The target was a cell wall hydrolase/autolysin from Thermincola, possibly a single domain of the full protein. Its binding site combined a stretch of helix with neighboring loops, where acidic and hydrophobic side chains lay close together.

Target sequence: MWVVGVIFLLSICRIGLNKYREYAWQEEMYHRGIKNKVIVIDPGHGGADPGAMVGSLKEADINLSLARELKKELEGTGAKAVLTREDKGPLVPEKKMSYVQWMENLRRRREFALEEKGHILISIHGNANNSKQASGGIVYYTQFNKNNMRLASNIQEQLNLYWGADNDMLEKGLSVIAWDKMPSVLVEAGFLTNPRDRKVLSSYAGRKKLARAIAVGIKQYCDGLPEQ

Starting binder, a nanobody (VHH) of 123 residues: QVKLEESGGGSVQAGGSLRLSCAASGHTYSIASMGWFRQVPGKEREGVARIYIEINKPWYADSVRDRFTISQDNAKNTVYLQMNSLKLEDTAIYYCTLKRKVSASSSELERVWGQGTQVTVSS

Folding the sequences together gives this model.
Amino acid sequence: MWVVGVIFLLSICRIGLNKYREYAWQEEMYHRGIKNKVIVIDPGHGGADPGAMVGSLKEADINLSLARELKKELEGTGAKAVLTREDKGPLVPEKKMSYVQWMENLRRRREFALEEKGHILISIHGNANNSKQASGGIVYYTQFNKNNMRLASNIQEQLNLYWGADNDMLEKGLSVIAWDKMPSVLVEAGFLTNPRDRKVLSSYAGRKKLARAIAVGIKQYCDGLPEQ
Amino acid sequence: QVKLEESGGGSVQAGGSLRLSCAASGHTYSIASMGWFRQVPGKEREGVARIYIEINKPWYADSVRDRFTISQDNAKNTVYLQMNSLKLEDTAIYYCTLKRKVSASSSELERVWGQGTQVTVSS
């Protein structure tokens, strides 16, 4: 009788603590300001998946390098930034490339964002087009989270300023961002198939400035969120 | 097809105000953004202001920020550009423009241009 009552009370307290932690996570996610936000940066592709290729240049390696620069820029704003992968390898061990393995890598990116109690998910990619004229950055979003469009628009504006471009954000059902758990966008930072864009994406100085533009967009989004 | 009907241009003294209007007609579904570019003869067109329709979020070029205000009336598929504190350098042809989905199921956008409206600011 006594022991059963104590176990019951401890269970109620644990449920209460979990609900409070969920509330606190949601409060921080939608509260004004970038400081102390946890920004999950997802360098697209990796491992056996190089992404787009132009000669020996792999999108996966550019994505990782750009994501590392974005992490540095965001930490300079007072945010916490974490990468879904820290190296060239895949998110889960590869035995051979298969559809199941590919889908598991995609799912793992979102799981990592939840495990880190992320407030924003930014997937970093490089674009490609049959036309070598296609240029500049493009931000993709979904309608799954009502803040996605505001996040995307702020980043798109900064990409347009950096590139001297007039691209618009686009709605597209990309699986890594097709969820409602946090504001999530996919950034196609520039076109690997465009010679000018490729030169920028391939250089440290270019990636640093491009990362700064993306970070400013994220900060502007956070600054536009409501106060308590 | 979509057509843009522009109005509100003209001449004004420096420091004055003008209001541009742009109404979209035809297949107006899935309009993502509407706004204005301006062009001085011999120069490239430059973006002035844009509004993302669904979220009612404006954007302004630095040269016009705090002087120009873009707004929308979704019931009429119309956007307005209120231009205050006009300067000589604001003299240009102002082109209304929009971007919309190519089809209901497409993620591709197409741009549509208006025919342009002269704005002249004199000292």

The structures, and the effect of every swap, were inferred from computer predictions rather than measured. Numbering runs sequentially along each chain instead of following an antibody scheme. Every residue named here with a number above 140 belongs to the target, and all others belong to the binder.

At the start, the binder's second antigen-binding loop, CDR2, faced the target helix, meeting M149, R150, S153 and E157. CDR3 faced a target loop containing D166, D168, L170 and E171. Each variant was built from, and compared with, the best design so far, called the parent.

## Variant 1

The swaps were Y to K at position 52, K to E at position 99 and K to G at position 101. Predicted affinity fell sharply, and the starting design remained the parent. Y52 in CDR2 had rested against S153 and M169, while in CDR3, K99 and K101 had formed salt bridges with D168 and E171. The variant could not be placed reliably, so its contacts were unknown, but an acidic E99 was plausibly repelled by the acidic loop.

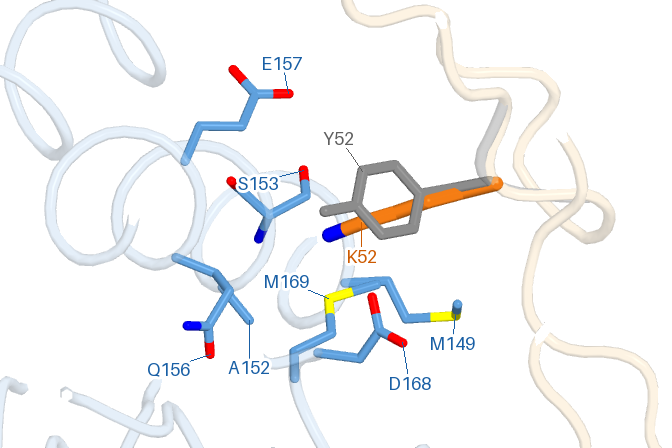
Y to K at position 52, overlaid on the parent's pose, with the old side chain gray, the new one orange and target residues, including S153 and M169, blue. The close-ups each come from a single predicted structure, whose polar contacts are dashed; the discussion ignores those that don't recur across predictions.

## Variant 2

With I to Y at position 55, S to T at position 107 and R to F at position 111, predicted binding was much weaker. I55 in CDR2 had fitted against M149 and R150, and R111 in CDR3 had paired with D166, whereas S107 only grazed the target. No dependable pose emerged. Phenylalanine cannot replace a salt bridge, and tyrosine may have crowded the helix.

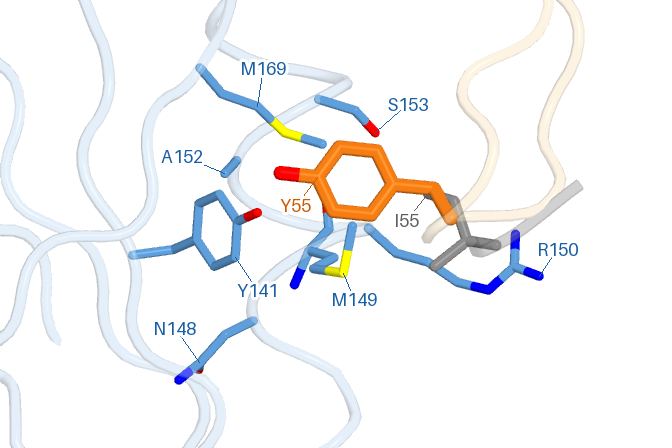
I to Y at position 55, overlaid on the parent's pose near target M149, R150 and S153.

## Variant 3

Swapping K to L at position 57 and L to I at position 109 lowered predicted affinity greatly. K57 in CDR2 had made a hydrogen bond to S153 and a salt bridge to E157, neither of which a leucine side chain can form. L109 in CDR3 had covered D168 and L170. Losing the lysine seemed the larger chemical change, although the new pose was uncertain.

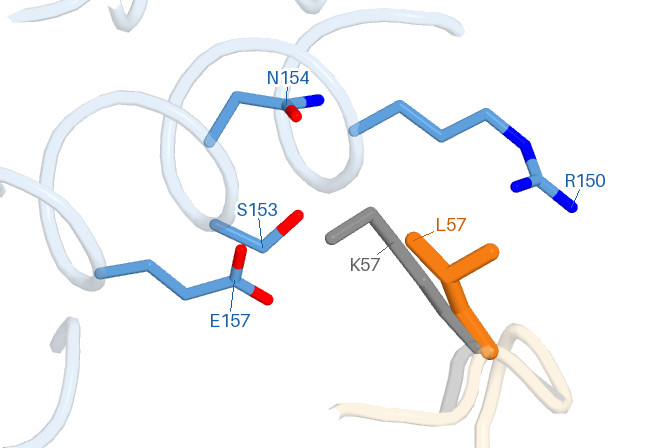
K to L at position 57, overlaid on the parent's pose beside target S153 and E157.

## Variant 4

This variant combined S to R at position 33 with R to Q at position 50. Predicted affinity rose sharply. S33 in CDR1 had scarcely reached D168, but the longer, positive R33 formed salt bridges with both D166 and D168. In CDR2, Q50 gave up the bridge from R50 to D166 and made no lasting contact, while K99 lost its hydrogen bond to the D166 backbone.

In effect, an arginine had moved to where it could engage both aspartates, which probably outweighed those losses. The swaps were not tested separately, and both passed into the new parent.

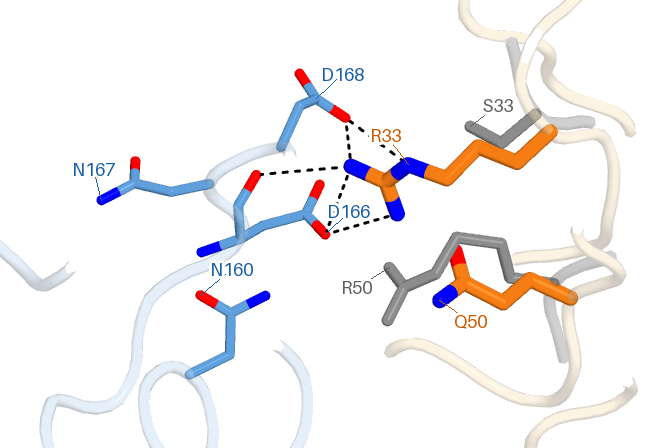
S to R at position 33 and R to Q at position 50, with target D166, N167 and D168.

## Variant 5

Next came Y to L at position 52, S to N at position 107 and L to F at position 109. Predicted binding was stronger, and this variant became the parent. L52 kept the contact with M169 but left S153. N107 settled against L170, which serine had only brushed, and F109 covered D168 and L170 as leucine had.

Elsewhere, relative to variant 4, K57 gained a hydrogen bond to S153, and K99 traded packing against D168 for a salt bridge to D166 and a hydrogen bond to its backbone. Fuller coverage of L170 and better seated lysines may both have helped, but no single swap could be credited.

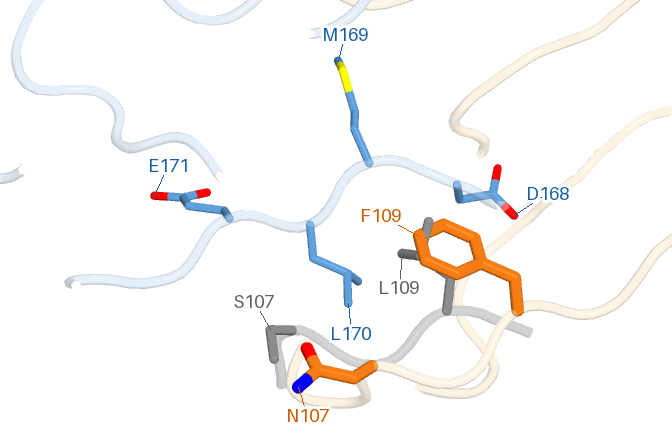
L to F at position 109 and S to N at position 107, with target D168, M169, L170 and E171.

## Variant 6

The swaps R to S at position 33, K to F at position 57 and F to L at position 109 made predicted binding far weaker and left the pose unresolved. In the parent, R33 had bridged both aspartates and also hydrogen-bonded to the D166 backbone. Removing it along with K57 probably loosened the hold on loop and helix at once.

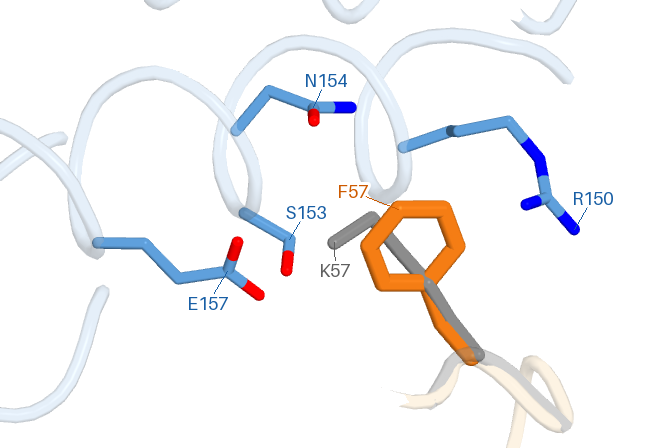
K to F at position 57, overlaid on the parent's pose near target R150, S153 and E157.

## Variant 7

Pairing I to F at position 55 with N to R at position 107 caused a steep fall in predicted affinity. I55 had nestled against M149 and R150, and N107 against L170. Both replacements were larger and may not have fitted, though there was no trustworthy structure to confirm this. Evidently, extra positive charge near the acidic loop did not guarantee a gain.

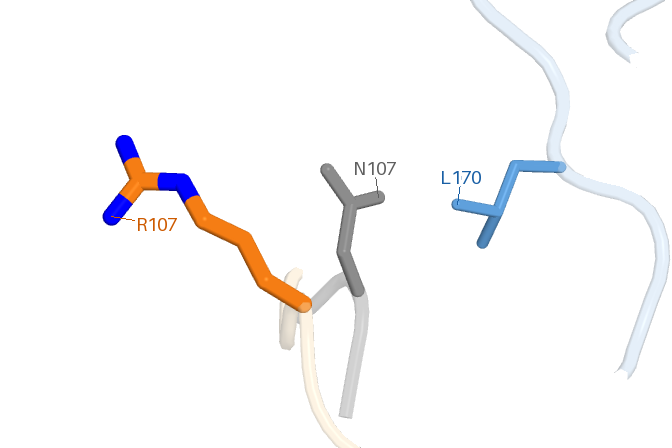
N to R at position 107, overlaid on the parent's pose beside target L170.

## Variant 8

This variant carried R to Y at position 33, L to I at position 52 and E to D at position 54. Predicted binding was much weaker, with no reliable placement. Tyrosine lacked the charge that had tied R33 to the aspartates. The subtler CDR2 swaps changed branching and reach, and could also have disturbed the packing of L52 against M169 and of E54 against M149.

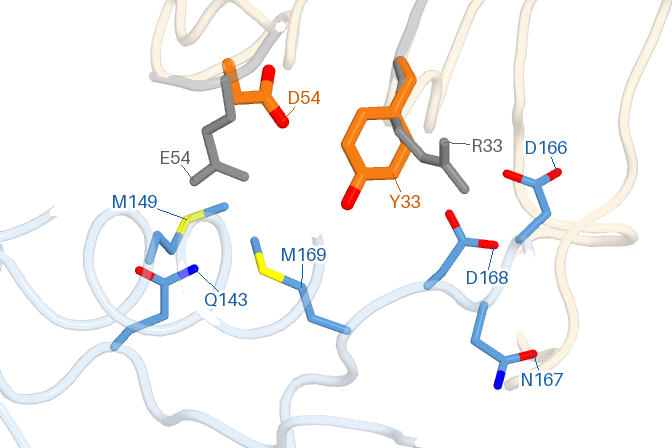
R to Y at position 33 and E to D at position 54, overlaid on the parent's pose with target M149, D166 and D168.

## Variant 9

After swaps of R to S at position 33, K to N at position 57 and N to D at position 107, predicted affinity dropped steeply. The new contacts could not be established. Serine and asparagine are polar, but cannot reproduce the old salt bridges to D166, D168 and E157, and D107 may have added repulsion near the acidic loop.

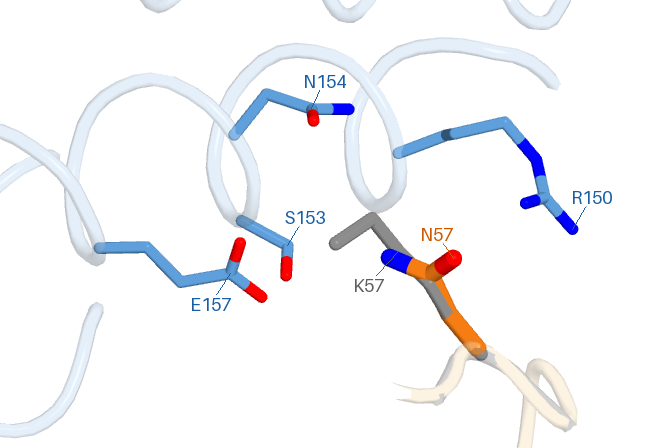
K to N at position 57, overlaid on the parent's pose near target S153, N154 and E157.

## Variant 10

Both swaps lay in CDR2: L to N at position 52 and K to G at position 57. Predicted binding weakened greatly, and the pose was uncertain. Asparagine was probably a poorer partner than leucine for hydrophobic M169, while glycine removed the entire side chain that had run along R150 and S153 to reach E157.

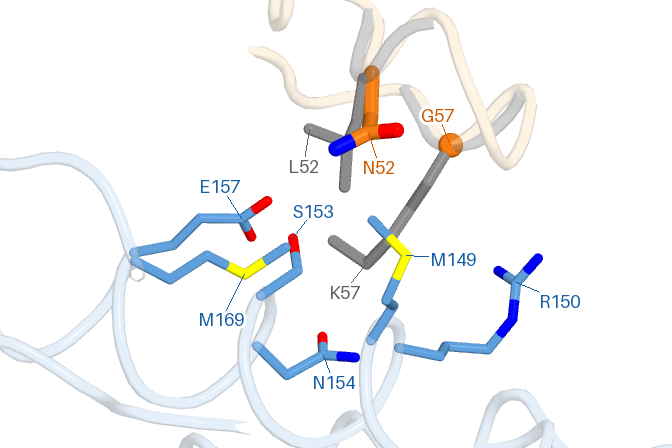
K to G at position 57 and L to N at position 52, overlaid on the parent's pose with target S153, E157 and M169.

## Variant 11

Here the swaps were R to N at position 33, I to Y at position 55 and F to H at position 109. Predicted affinity fell far below the parent's. Without a dependable pose, the cause remained open: the lost R33 salt bridges, added bulk beside M149 and a more polar ring over L170 were all plausible.

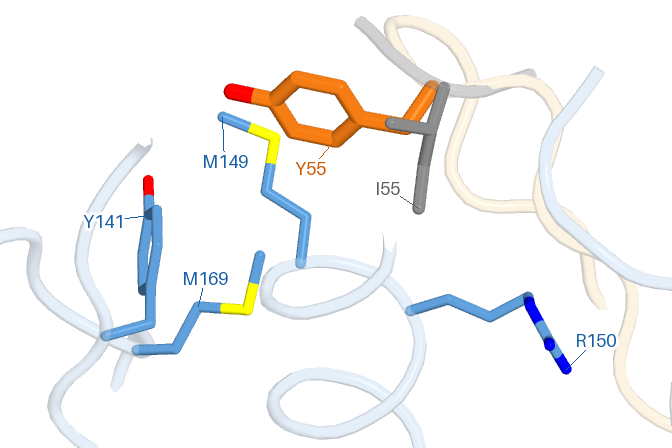
I to Y at position 55, with target Y141, M149, R150 and M169.

## Variant 12

Within CDR3, N to D at position 107 and F to G at position 109 gave much weaker predicted binding. Neither new residue stayed in contact with the target, whereas N107 had touched L170 and F109 had covered D168 and L170. K99 now lay against D168 and V102 against L170, but these contacts apparently did not compensate. The result suggested that this part of CDR3 mattered even with every basic residue retained.

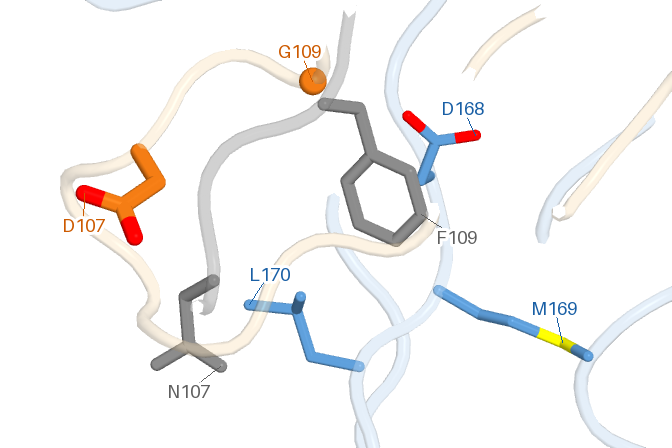
F to G at position 109 and N to D at position 107, with target D168, M169 and L170.

## Variant 13

Combining L to D at position 52, F to N at position 109 and R to H at position 111 sharply reduced predicted affinity. No clear binding arrangement emerged. Polar side chains replaced the hydrophobic partners of M169 and L170, and histidine, shorter than arginine and mostly neutral, was unlikely to preserve the salt bridge from R111 to D166.

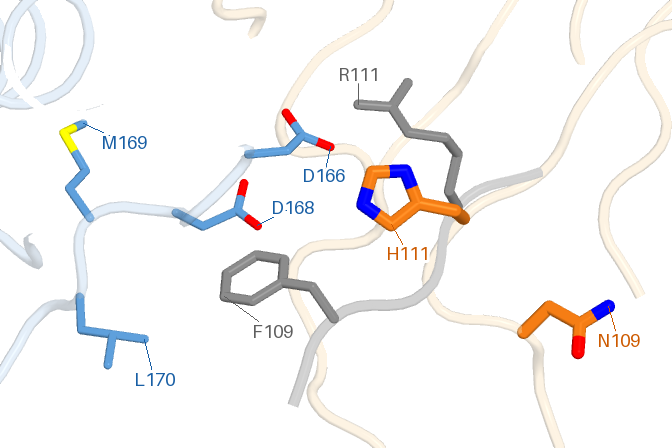
F to N at position 109 and R to H at position 111, overlaid on the parent's pose with target D166, D168 and L170.

## Variant 14

The swaps were R to I at position 33, K to R at position 99 and F to V at position 109. Predicted binding was far weaker, and the contacts were unresolved. R33 and K99 had each bridged D166 and D168. Keeping a positive charge at position 99 was not enough when position 33 lost its own and the side chain facing L170 shrank, but R99 could not be judged alone.

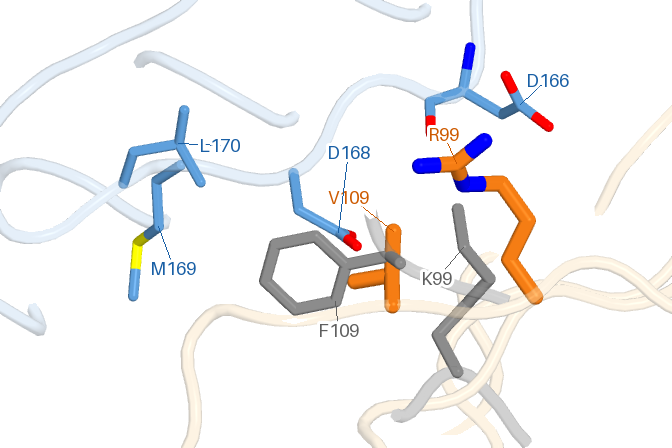
K to R at position 99 and F to V at position 109, with target D166, D168 and L170.

## Variant 15

With L to Y at position 52, N to G at position 107 and F to T at position 109, predicted affinity fell. Y52 again met S153 and M169. G107 only skimmed L170, and T109 hydrogen-bonded to D168 and lay against it but no longer reached L170. The new hydrogen bond apparently failed to repay the lost hydrophobic packing, although the return to tyrosine may also have contributed.

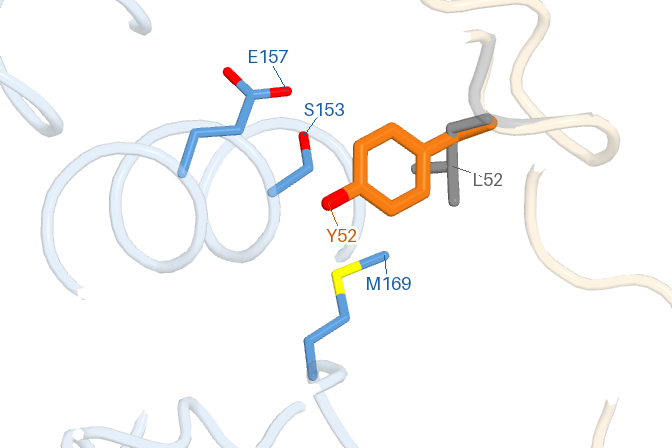
L to Y at position 52, with target S153, E157 and M169.

## Variant 16

CDR2 received E to V at position 54, K to H at position 57 and W to K at position 59. The fall in predicted affinity was large. E54 had leaned on M149, and W59 on E157 alongside the K57 salt bridge. No reliable pose was found, but a lysine at position 59 seemed unable to stand in for that arrangement.

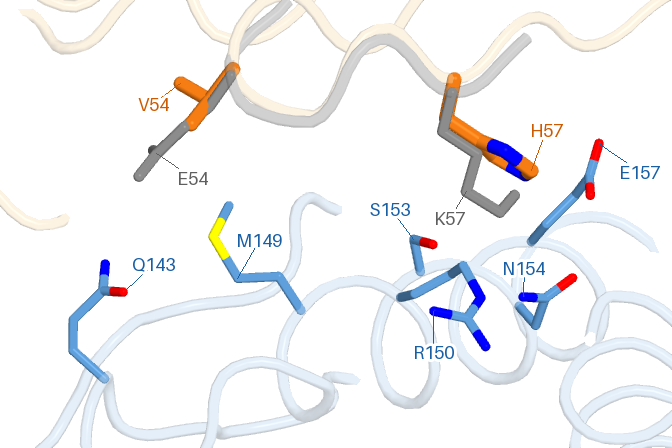
K to H at position 57 and E to V at position 54, with target M149, S153 and E157.

## Variant 17

This variant joined R to T at position 33, K to H at position 57 and N to E at position 107. Predicted binding was much weaker, and the pose was undetermined. As in variant 9, the basic residues at positions 33 and 57 were removed while an acid replaced a partner of L170, probably spoiling the charge match with the site.

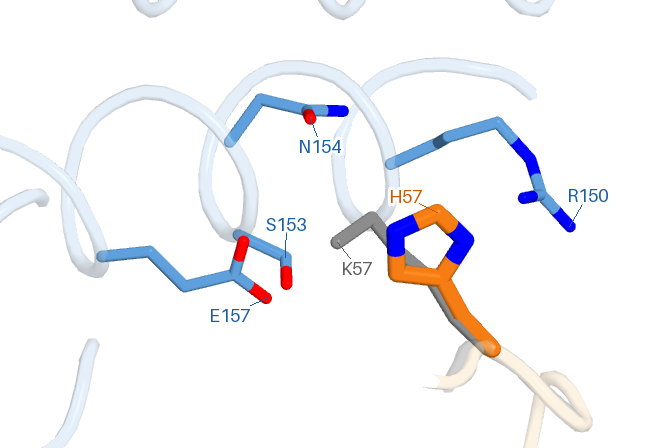
K to H at position 57, overlaid on the parent's pose beside target R150, S153 and E157.

## The resulting design

The best design was variant 5, whose predicted binding was far stronger than that of the starting nanobody and whose interface was modelled with confidence. It carried S to R at position 33, R to Q at position 50, Y to L at position 52, S to N at position 107 and L to F at position 109.

Final sequence: QVKLEESGGGSVQAGGSLRLSCAASGHTYSIARMGWFRQVPGKEREGVAQILIEINKPWYADSVRDRFTISQDNAKNTVYLQMNSLKLEDTAIYYCTLKRKVSASSNEFERVWGQGTQVTVSS

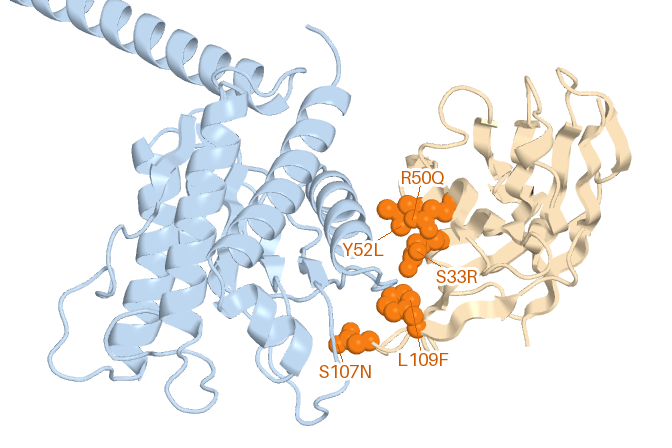
The whole final complex, with the target pale blue, the binder pale orange and side chains that differ from the start as orange spheres.

The predictions favored long, positive side chains placed within reach of the target's acids: R33 and K99 at D166 and D168, R111 at D166, and K57 at E157. Around these salt bridges they favored close packing, with aliphatic L52 against M169, aliphatic I55 against M149 and R150, E54 against M149, and aromatic W59 against E157. At L170 they favored a large hydrophobic residue, F109, accompanied by neutral N107.

They disfavored variants that removed those positive charges, introduced acids at positions 52, 99 or 107, put an aromatic ring at position 55, or made position 109 small or polar. Because every variant carried several swaps, these preferences were inferred from combinations. Together they pointed to a binder that matched the site's negative charges while keeping M149, M169 and L170 covered.